# Nanobody mutations at a loop-rich site on an acetylxylan esterase

A phenylalanine on an exposed loop offers an aromatic foothold among the many polar and charged residues of this site. The target is an acetylxylan esterase from Planctomycetota, and the binder is a 123-residue nanobody. All structures and binding outcomes described here come from computational prediction rather than experiment.

Target sequence: MDFEQEPLRIACVGASVTFGRGLPNRRTNCYPAVLQRRLDALGYRASVRNFGYSGATASRTGNEPYWRTPSFTAASRFRPQITLIMLGTNDAQFANAAARGALGADLADLVRHFRQVTEPPGEVLLAQPPPVFPPVAEIDFTALVEEVRPAITAAAEQTRTQLVDFVTPLADRSEAFPDGLHPTAAVAEQMAEVALAAIRPLIEARRSGEDATLS

Starting nanobody: AVQLQASGGGFVQPGGSLRLSCAASGFTLSDYSVGWFRQAPGKEREFVSAIYKRNGNTYYADSVKGRFTISRDNSKNTVYLQMNSLRAEDTATYYCAAFNIGSDSDDEPSNYWGQGTQVTVSS

A model of the two together, with the target as the first chain:
């Protein structure tokens, strides 16, 4: 079957950290690119695509809704079998206070959307985005901790979606976020390791099913 | 050489008006979003207003809506905060900050903070 020769499609959906903003040589050093190389080194046939859009909110009524970006359209047309959604930091902007009430519902809808872009339904993971280290002028840190992070957790629970934690492993790495928001290449590598640990079991489960079919 | 300077503070009676200025030197402020923040003694710094580069939209904290207006004059490389109907609770040091959120270019992300200007509203 032609499908047996196709690489597994993995989409990294997110905002500026996913895009790799601030990284030297960002196309090579962003966490999705590092994740691709790690999967290649382990012998997996996967195609990891970066669908970050700087400034994007998960809320439909935020100041830059991911839903309306070219990245959303491109990610949907990619028909990923695995999608890691890392949105929420921009929903914590002071400008987005009015939009935050709908954040959990809009995240749940985003999960359902990416499950439905392929047949059989895709696997979707939600992420708690990396920590923010104040001061960061545009980010309401209290809202991030008290509104955004709980909304992401609630959306994961509501949709029975695996939650990937980028907060805890990076909590002590403030020196590696020069502007308090965008990480260095070293942290992008650590993020790729966290993502790999979450994604690898999903790949292995699919390969076990394929091996059983082929034998 | 890169600086933001907040100015225009002073003493005013309740119901009065002031206009604050946030002037940039060493960089082009129209390439940035700009926010106003304030901090009263013993309190956390709080958001007042912002004007975003990408969409030109303005945003206000609930406590200042209808009383304060943010605006931008690119010819003077300056952002203004017009503060009307001032109240005692508006007393604070006011700061401006510039930030370049939402860019997908290779531009280095940056936040610039200005020196504060004192606003005192008292009878």
């Amino acid at each position: 079957m032609d499908f047996e020769q196709e690489p597994l499609r993995i989409a990294c959906v997110g905002a500026s950290v996913t895009f790799g903003r601030g990284l030297p040589n960002r196309r090579t050093n962003c966490y999705p690119a590092v994740l691709q190389r790690r999967l290649d080194a382990l012998g997996y046939r996967a195609s990891v695509r970066n669908f970050g859009y700087s400034g994007a909110t998960a809320s439909r009524t935020g100041n830059e809704p991911y839903w309306r970006t070219p990245s959303f359209t491109a990610a949907s047309r990619f028909r990923p079998q695995i999608t890691l959604i890392m949105l929420g930091t921009n929903d914590a902007q002071f400008a987005n206070a009015a939009a935050r009430g709908a954040l959990g519902a809009d995240l749940a809808d985003l999960v359902r959307h990416f499950r439905q872009v392929t047949e059989p339904p895709g696997e979707v993971l939600l992420a708690q985005p990396p920590p923010v280290f104040p001061p960061v002028a545009e980010i309401d840190f209290t809202a991030l901790v008290e509104e955004v992070r709980p909304a992401i957790t609630a959306a994961a629970e509501q949709t029975r979606t695996q939650l990937v934690d980028f907060v805890t492993p990076l909590a002590d790495r403030s020196e590696a976020f020069p502007d308090g928001l965008h990480p260095t290449a070293a942290v992008a590598e650590q993020m790729a390791e966290v993502a790999l640990a979450a994604i690898r079991p999903l790949i292995e489960a699919r390969r076990s099913g394929e091996d059983a079919t082929l034998s | 050489a890169v600086q933001l300077q907040a100015s225009g503070g002073g003493f005013v009676q309740p119901g009065g008006s002031l206009r604050l200025s946030c002037a940039a030197s060493g960089f082009t402020l129209s390439d940035y979003s700009v926010g106003w923040f304030r901090q009263a003694p013993g309190k956390e710094r709080e958001f007042v207003s912002a004007i975003y580069k990408r969409n030109g939209n303005t945003y206000y904290a609930d406590s200042v809506k209808g009383r304060f207006t943010i605006s931008r004059d690119n010819s003077k490389n300056t952002v203004y905060l017009q503060m009307n109907s001032l109240r005692a609770e508006d007393t604070a040091t006011y700061y401006c900050a510039a930030f370049n959120i939402g860019s997908d270019s290779d531009d280095e992300p940056s936040n610039y903070w200005g020196q504060g200007t004192q606003v005192t509203v008292s009878s």

Numbering runs sequentially along each chain, without an antibody scheme. In the starting model, the nanobody's framework residues Phe37 and Phe47 rest against target Phe94, while Phe37 and Trp113 meet target Ala137. CDR2 reaches target Glu64, Gln93 and Ala95, and CDR3 contacts target residues including Arg21, Ser54 and Glu138. Each mutant is made from, and compared with, the parent sequence, meaning the best design so far.

## 1. Lys53Ser, Asp104Ser and Ser105Asp

In CDR3, Asp104 lies against target Phe19 and hydrogen-bonds to target Ser54. Nanobody Lys53 and Ser105 have no stable partners. Together, the mutations are predicted to strengthen binding, and all are carried forward.

The new Ser104 only grazes target Ser54, and Asp105 grazes target Phe19. Nanobody Ser110 gains a hydrogen bond to target Asp179, while some contacts with target Arg21 and Gly22 disappear. The loop may settle differently, but no single mutation can be credited.

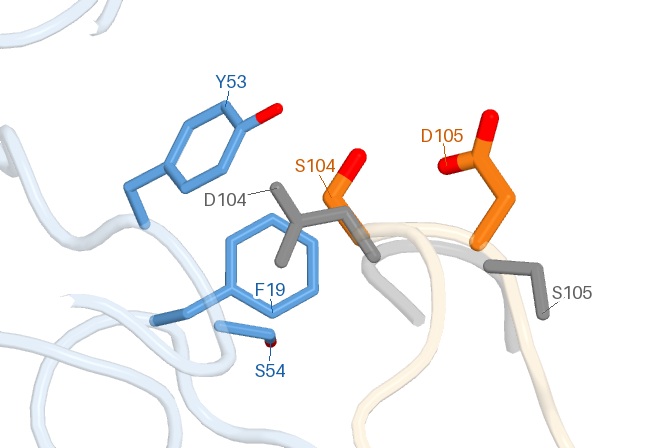
Asp104Ser and Ser105Asp near target Phe19, Tyr53 and Ser54, with old side chains gray, new ones orange and target residues blue. In every panel, a dashed line is a polar contact in that particular model; the text follows the consensus of the predictions, so the two can differ.

## 2. Asn111Gln

Asn111 of CDR3 hydrogen-bonds to target Glu138 and the backbone of target Ala137. Lengthening it is expected to reduce affinity sharply, so the parent sequence stays. Glutamine bonds to the target backbone at Pro135, Ala137 and Asp179, contacts that do not explain the loss.

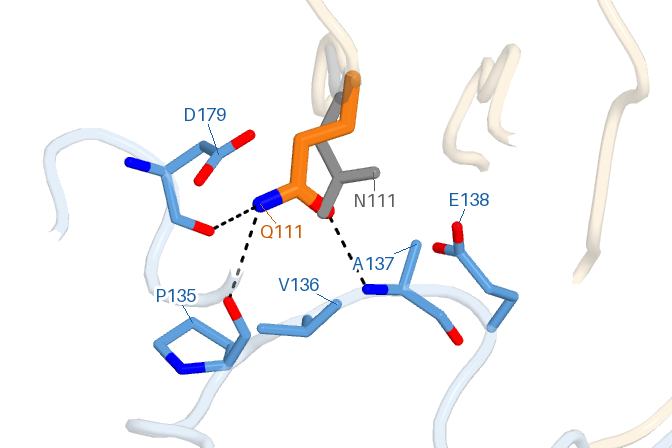
Asn111Gln beside target Pro135, Ala137, Glu138 and Asp179.

## 3. Tyr52Leu and Ser104Leu

Tyr52 of CDR2 hydrogen-bonds to target Gln93 and leans on target Ala95, while nanobody Ser104 brushes target Ser54. The pair is predicted to weaken binding greatly and is dropped. No reliable complex emerges. Leucine cannot make tyrosine's hydrogen bond, although either mutation could be responsible.

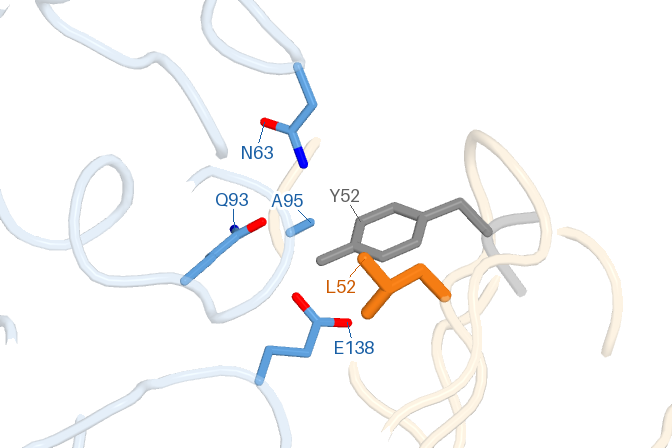
Tyr52Leu with target Asn63, Gln93 and Ala95.

## 4. Ser104Val and Pro109Asp

Within CDR3, Ser104 lightly touches target Ser54, and Pro109 has no persistent contact. These mutations are expected to reduce affinity substantially, and neither is kept. The mutant's position on the target is uncertain. Proline restricts the backbone, so replacing it may loosen the loop.

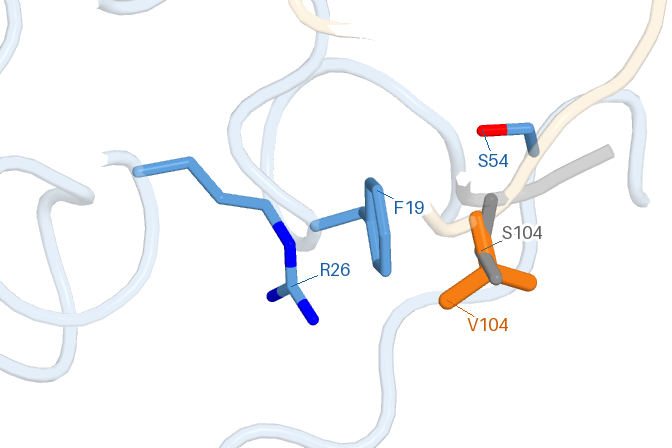
Ser104Val, overlaid on the parent's pose, near target Phe19, Arg26 and Ser54.

## 5. Ser103Asp

Ser103 of CDR3 makes only glancing contact with target Ser54. Aspartate here is predicted to strengthen binding and joins the parent sequence. It sits against target Phe19 and Ser54, hydrogen-bonding to that serine's backbone and side chain. The carboxylate probably helps by taking over the role that nanobody Asp104 has in the starting design.

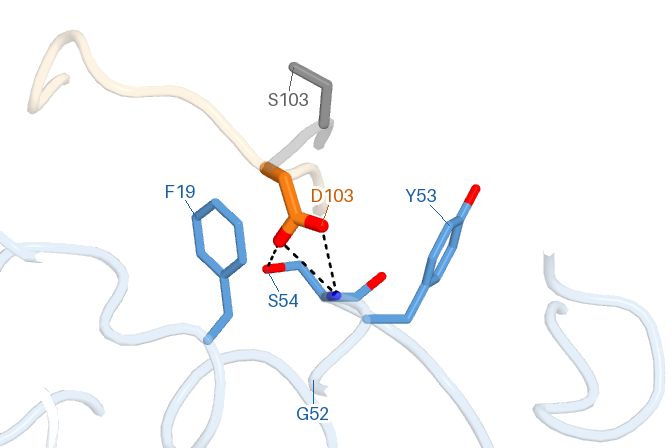
Ser103Asp beside target Phe19, Tyr53 and Ser54.

## 6. Asn55Tyr and Ile101Glu

Asn55 of CDR2 skims target Asn63, and Ile101 of CDR3 sits loosely among target Arg21, Ser54, Gly55, Gln93 and Glu138. Changing both is predicted to weaken binding severely, and the parent sequence stands. The mutant has no dependable placement. The new glutamate may repel target Glu138, or the tyrosine may be too bulky.

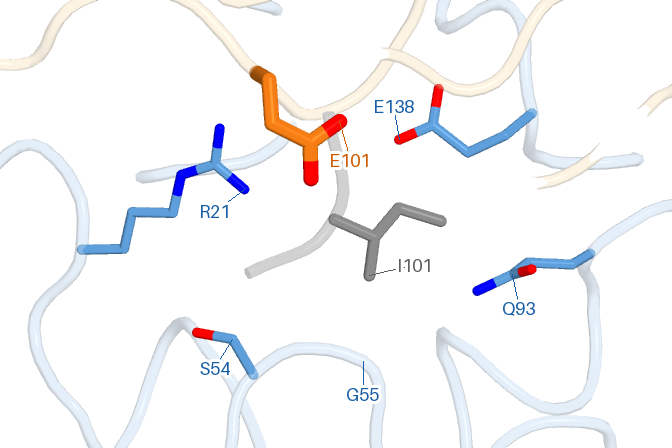
Ile101Glu, superimposed on the parent's pose, among target Arg21, Gln93 and Glu138.

## 7. Tyr52His

Nanobody Tyr52, the partner of target Gln93 and Ala95, now changes alone. Histidine is expected to reduce affinity greatly and is not retained. The model finds no convincing arrangement, plausibly because the shorter side chain cannot reproduce tyrosine's combination of packing and hydrogen-bonding reach.

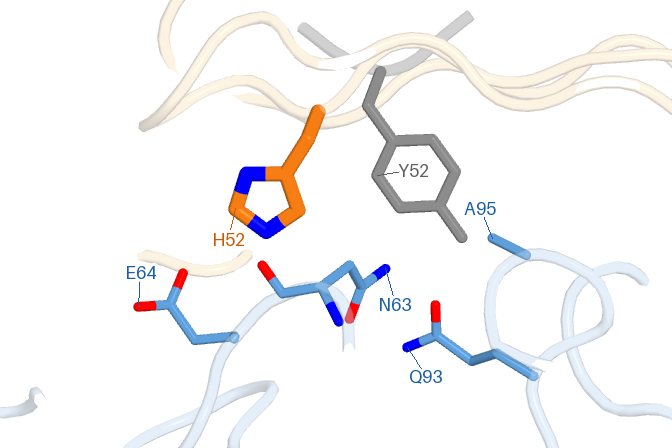
Tyr52His near target Glu64, Gln93 and Ala95.

## 8. Phe99Arg

Phe99 of CDR3 rests against target Glu138. Replacing it with arginine is predicted to weaken binding markedly, so phenylalanine stays. A salt bridge might seem possible, but no trustworthy complex forms in the model. The position probably depends on the ring's shape and nonpolar surface, which an opposite charge cannot replace.

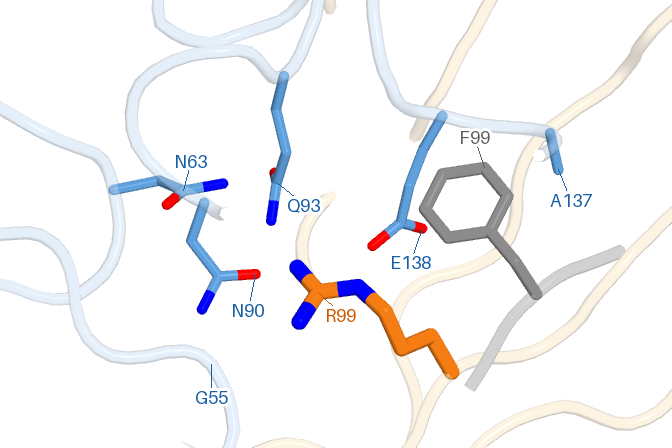
Phe99Arg with target Gln93, Ala137 and Glu138.

## 9. Asn100Met

Asn100 of CDR3 hydrogen-bonds through its backbone to target Arg21. The mutation is expected to leave affinity essentially unchanged and is not adopted. Methionine preserves the bond and adds packing against that arginine. The tolerance likely reflects an interaction made by the main chain.

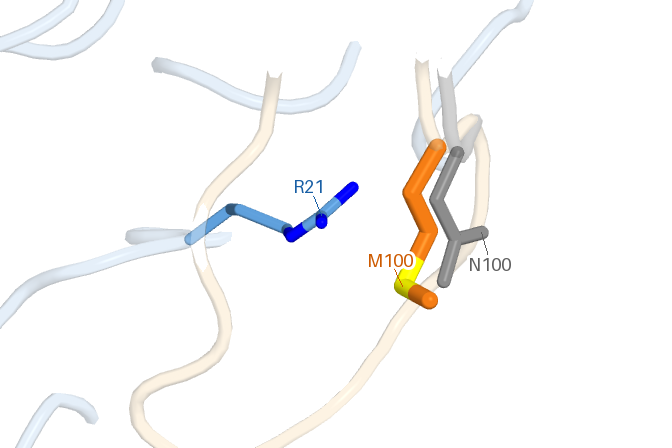
Asn100Met beside target Arg21.

## 10. Tyr59Gly, Phe99Glu and Asp107Ser

On the nanobody, Tyr59 of CDR2 covers target Ala95, Phe99 meets target Glu138, and Asp107 of CDR3 has no regular partner. The combination is predicted to weaken binding greatly and is discarded. New contacts cannot be assigned reliably. Losing the aromatic rings and placing an acid near target Glu138 are both plausible causes.

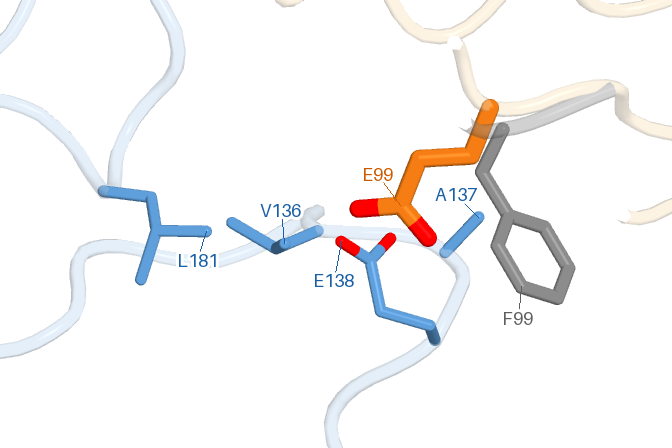
Phe99Glu, overlaid on the parent's pose, near target Ala137, Glu138 and Leu181.

## 11. Tyr59Asn, Asp103Asn and Asp107Gln

Amides replace nanobody Tyr59, which touches target Ala95, Asp103, which engages target Phe19 and Ser54, and the unpaired Asp107. This is expected to reduce affinity steeply, leaving the parent sequence in place. The binding geometry is unresolved. Lost tyrosine packing may matter, as may the removal of negative charge from CDR3.

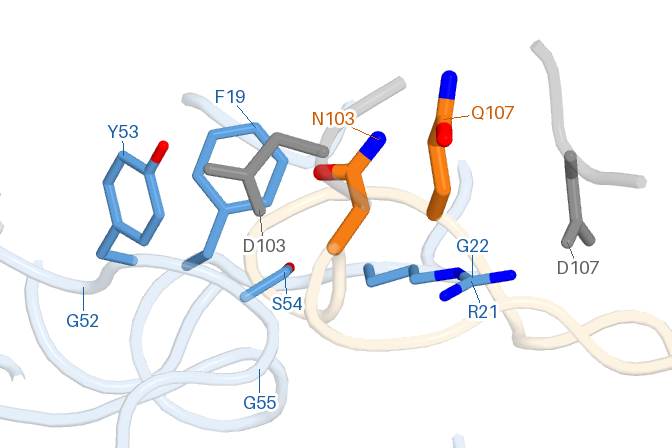
Asp103Asn and Asp107Gln, placed on the parent's pose, near target Phe19, Arg21 and Ser54.

## 12. Asn111Gln

Nanobody Asn111 still bonds to target Ala137 and Glu138, but the parent sequence now carries Asp103. In this setting, the mutation is expected to enhance affinity and is kept.

Glutamine again reaches the target backbone at Pro135, Ala137 and Asp179, and nanobody Phe99 gains contact with target Ala137. Glutamine's own bonds match those in mutant 2, so they do not explain the reversal. The two mutants differ only at position 103, suggesting that these parts of CDR3 influence each other.

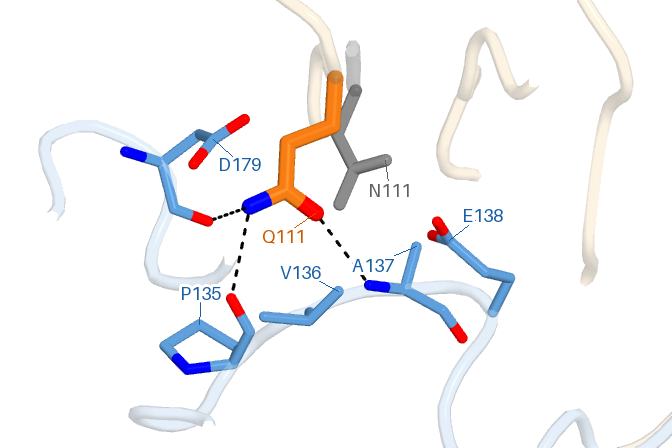
Asn111Gln among target Pro135, Ala137, Glu138 and Asp179.

## 13. Asp103Gly and Ser110Tyr

In CDR3, Asp103 engages target Phe19 and Ser54, while Ser110 touches and hydrogen-bonds to target Asp179. The double mutation is predicted to strengthen binding, giving a new parent sequence.

Nanobody Gly103 merely brushes target Arg21. Tyr110, however, nestles among target Arg21, Glu138, Asp179, Leu181 and His182, and hydrogen-bonds to that glutamate. The ring probably fills space that serine leaves open, though glycine's flexibility may also contribute.

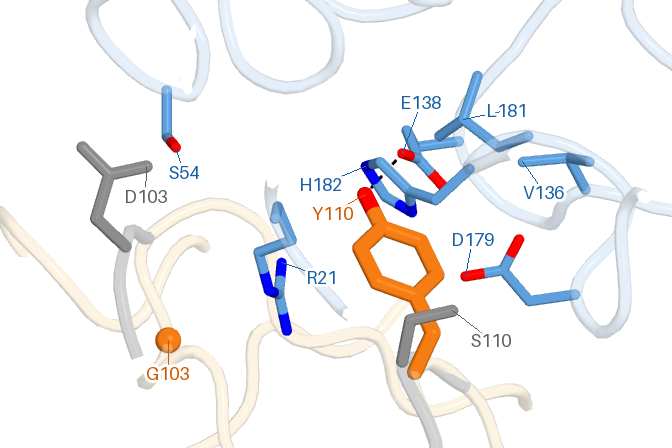
Ser110Tyr and Asp103Gly with target Arg21, Ser54, Glu138, Asp179, Leu181 and His182.

## 14. Gly103Val and Tyr110Ser

Nanobody Gly103 scarcely reaches target Arg21, whereas Tyr110 contacts it along with target Glu138, Asp179, Leu181 and His182. Replacing both is expected to reduce affinity sharply, and the mutant is set aside.

The valine's backbone bonds to target Arg21, and nanobody Ser110 and Gln111 regain bonds to target Asp179. These polar contacts apparently cannot make up for the missing ring, although valine may also strain the loop.

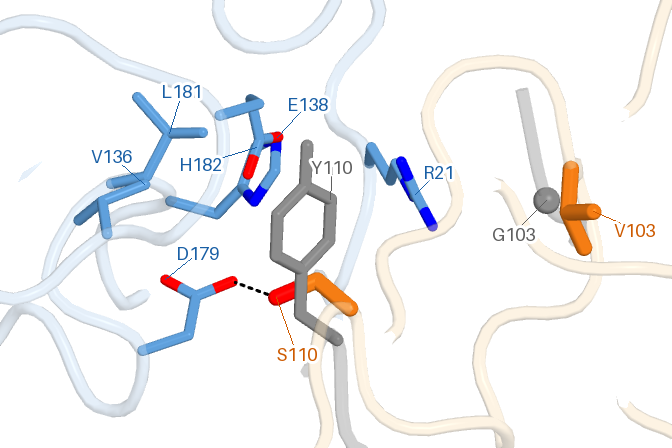
Tyr110Ser and Gly103Val near target Arg21, Glu138 and Asp179.

## 15. Tyr52Glu and Tyr110Leu

Nanobody Tyr52 lies against target Gln93 and Ala95, and Tyr110 occupies the space between target Arg21 and Glu138. The mutations are predicted to weaken binding drastically, so both tyrosines remain. No credible pose results. Each mutation removes a ring and its hydroxyl, and either loss could account for the decline.

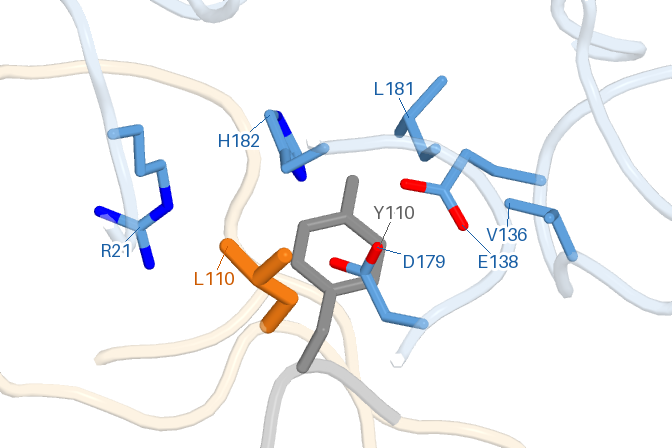
Tyr110Leu among target Arg21, Glu138, Leu181 and His182.

## 16. Ile101Val and Gln111Glu

Nanobody Ile101 now presses against target Glu138, and Gln111 bonds to the backbone of target Pro135 and Ala137. The pair is expected to reduce affinity greatly and is not carried forward. The modelled placement is unreliable. Unlike glutamine, glutamate cannot donate hydrogen bonds to backbone carbonyls, and it may repel nearby target acids. The smaller valine may also lose packing.

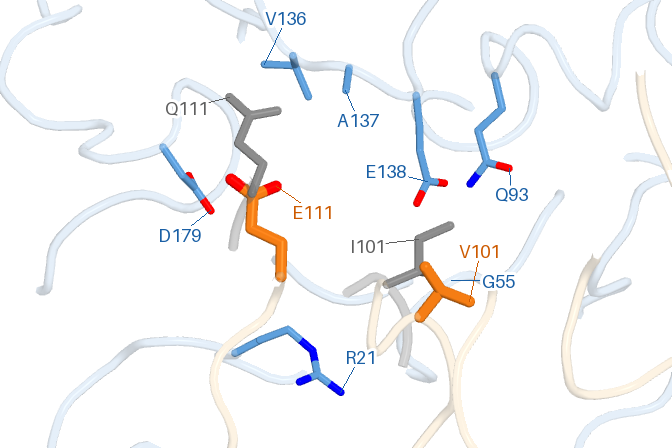
Ile101Val and Gln111Glu near target Ala137, Glu138 and Asp179.

## 17. Tyr110Asp

Nanobody Tyr110, bonded to target Glu138 and surrounded by target Arg21, Asp179, Leu181 and His182, changes alone. Aspartate is predicted to weaken binding severely, and the parent sequence is retained. The complex is poorly defined, likely because a short acid gives up the ring's packing and faces the target's own carboxylates.

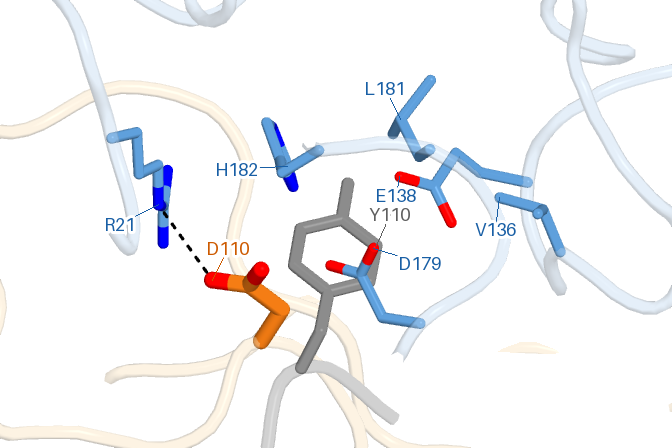
Tyr110Asp beside target Arg21, Glu138, Asp179 and His182.

## What the target wants from a binder

Mutant 13 is the best design overall and is predicted to bind far more strongly than the starting nanobody, with a confidently modelled interface. It carries Lys53Ser, Ser103Gly, Asp104Ser, Ser105Asp, Ser110Tyr and Asn111Gln.

Final sequence: AVQLQASGGGFVQPGGSLRLSCAASGFTLSDYSVGWFRQAPGKEREFVSAIYSRNGNTYYADSVKGRFTISRDNSKNTVYLQMNSLRAEDTATYYCAAFNIGGSDDDEPYQYWGQGTQVTVSS

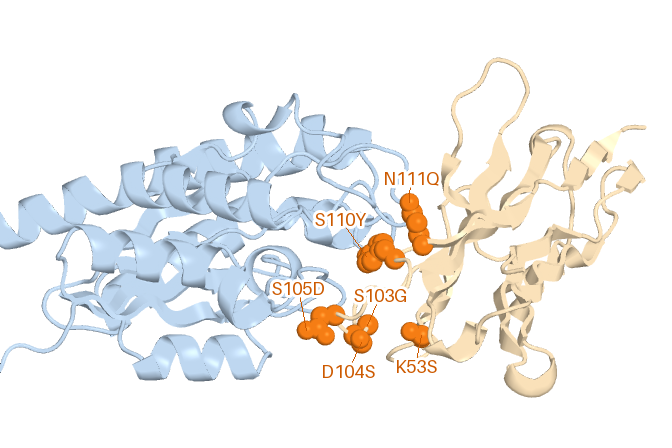
The whole complex, with the target pale blue, the nanobody pale orange and side chains that differ from the start as orange spheres.

The predictions favor aromatic side chains at three nanobody positions, each supported by a single mutation: Tyr52 against target Gln93 and Ala95, Phe99 against target Ala137 and Glu138, and Tyr110 among target Arg21, Glu138, Asp179, Leu181 and His182. Both tyrosines also supply hydrogen bonds. Nanobody position 111 appears to suit a neutral amide that bonds to the target backbone, with the preferred length depending on the rest of CDR3.

Nanobody Tyr59 and Ile101 add packing, though neither is tested alone. The framework's Phe37, Phe47 and Trp113 contribute contacts but are never varied, as is true of nanobody Arg54, which forms a salt bridge with target Glu64. Nanobody position 100 bonds through its backbone and tolerates methionine.

The predictions argue against replacing the interface rings with smaller or charged side chains, even when the charge looks complementary. They also suggest keeping acids away from nanobody positions 99, 101, 110 and 111, close to target Glu138 and Asp179, although only position 110 tests an acid in isolation.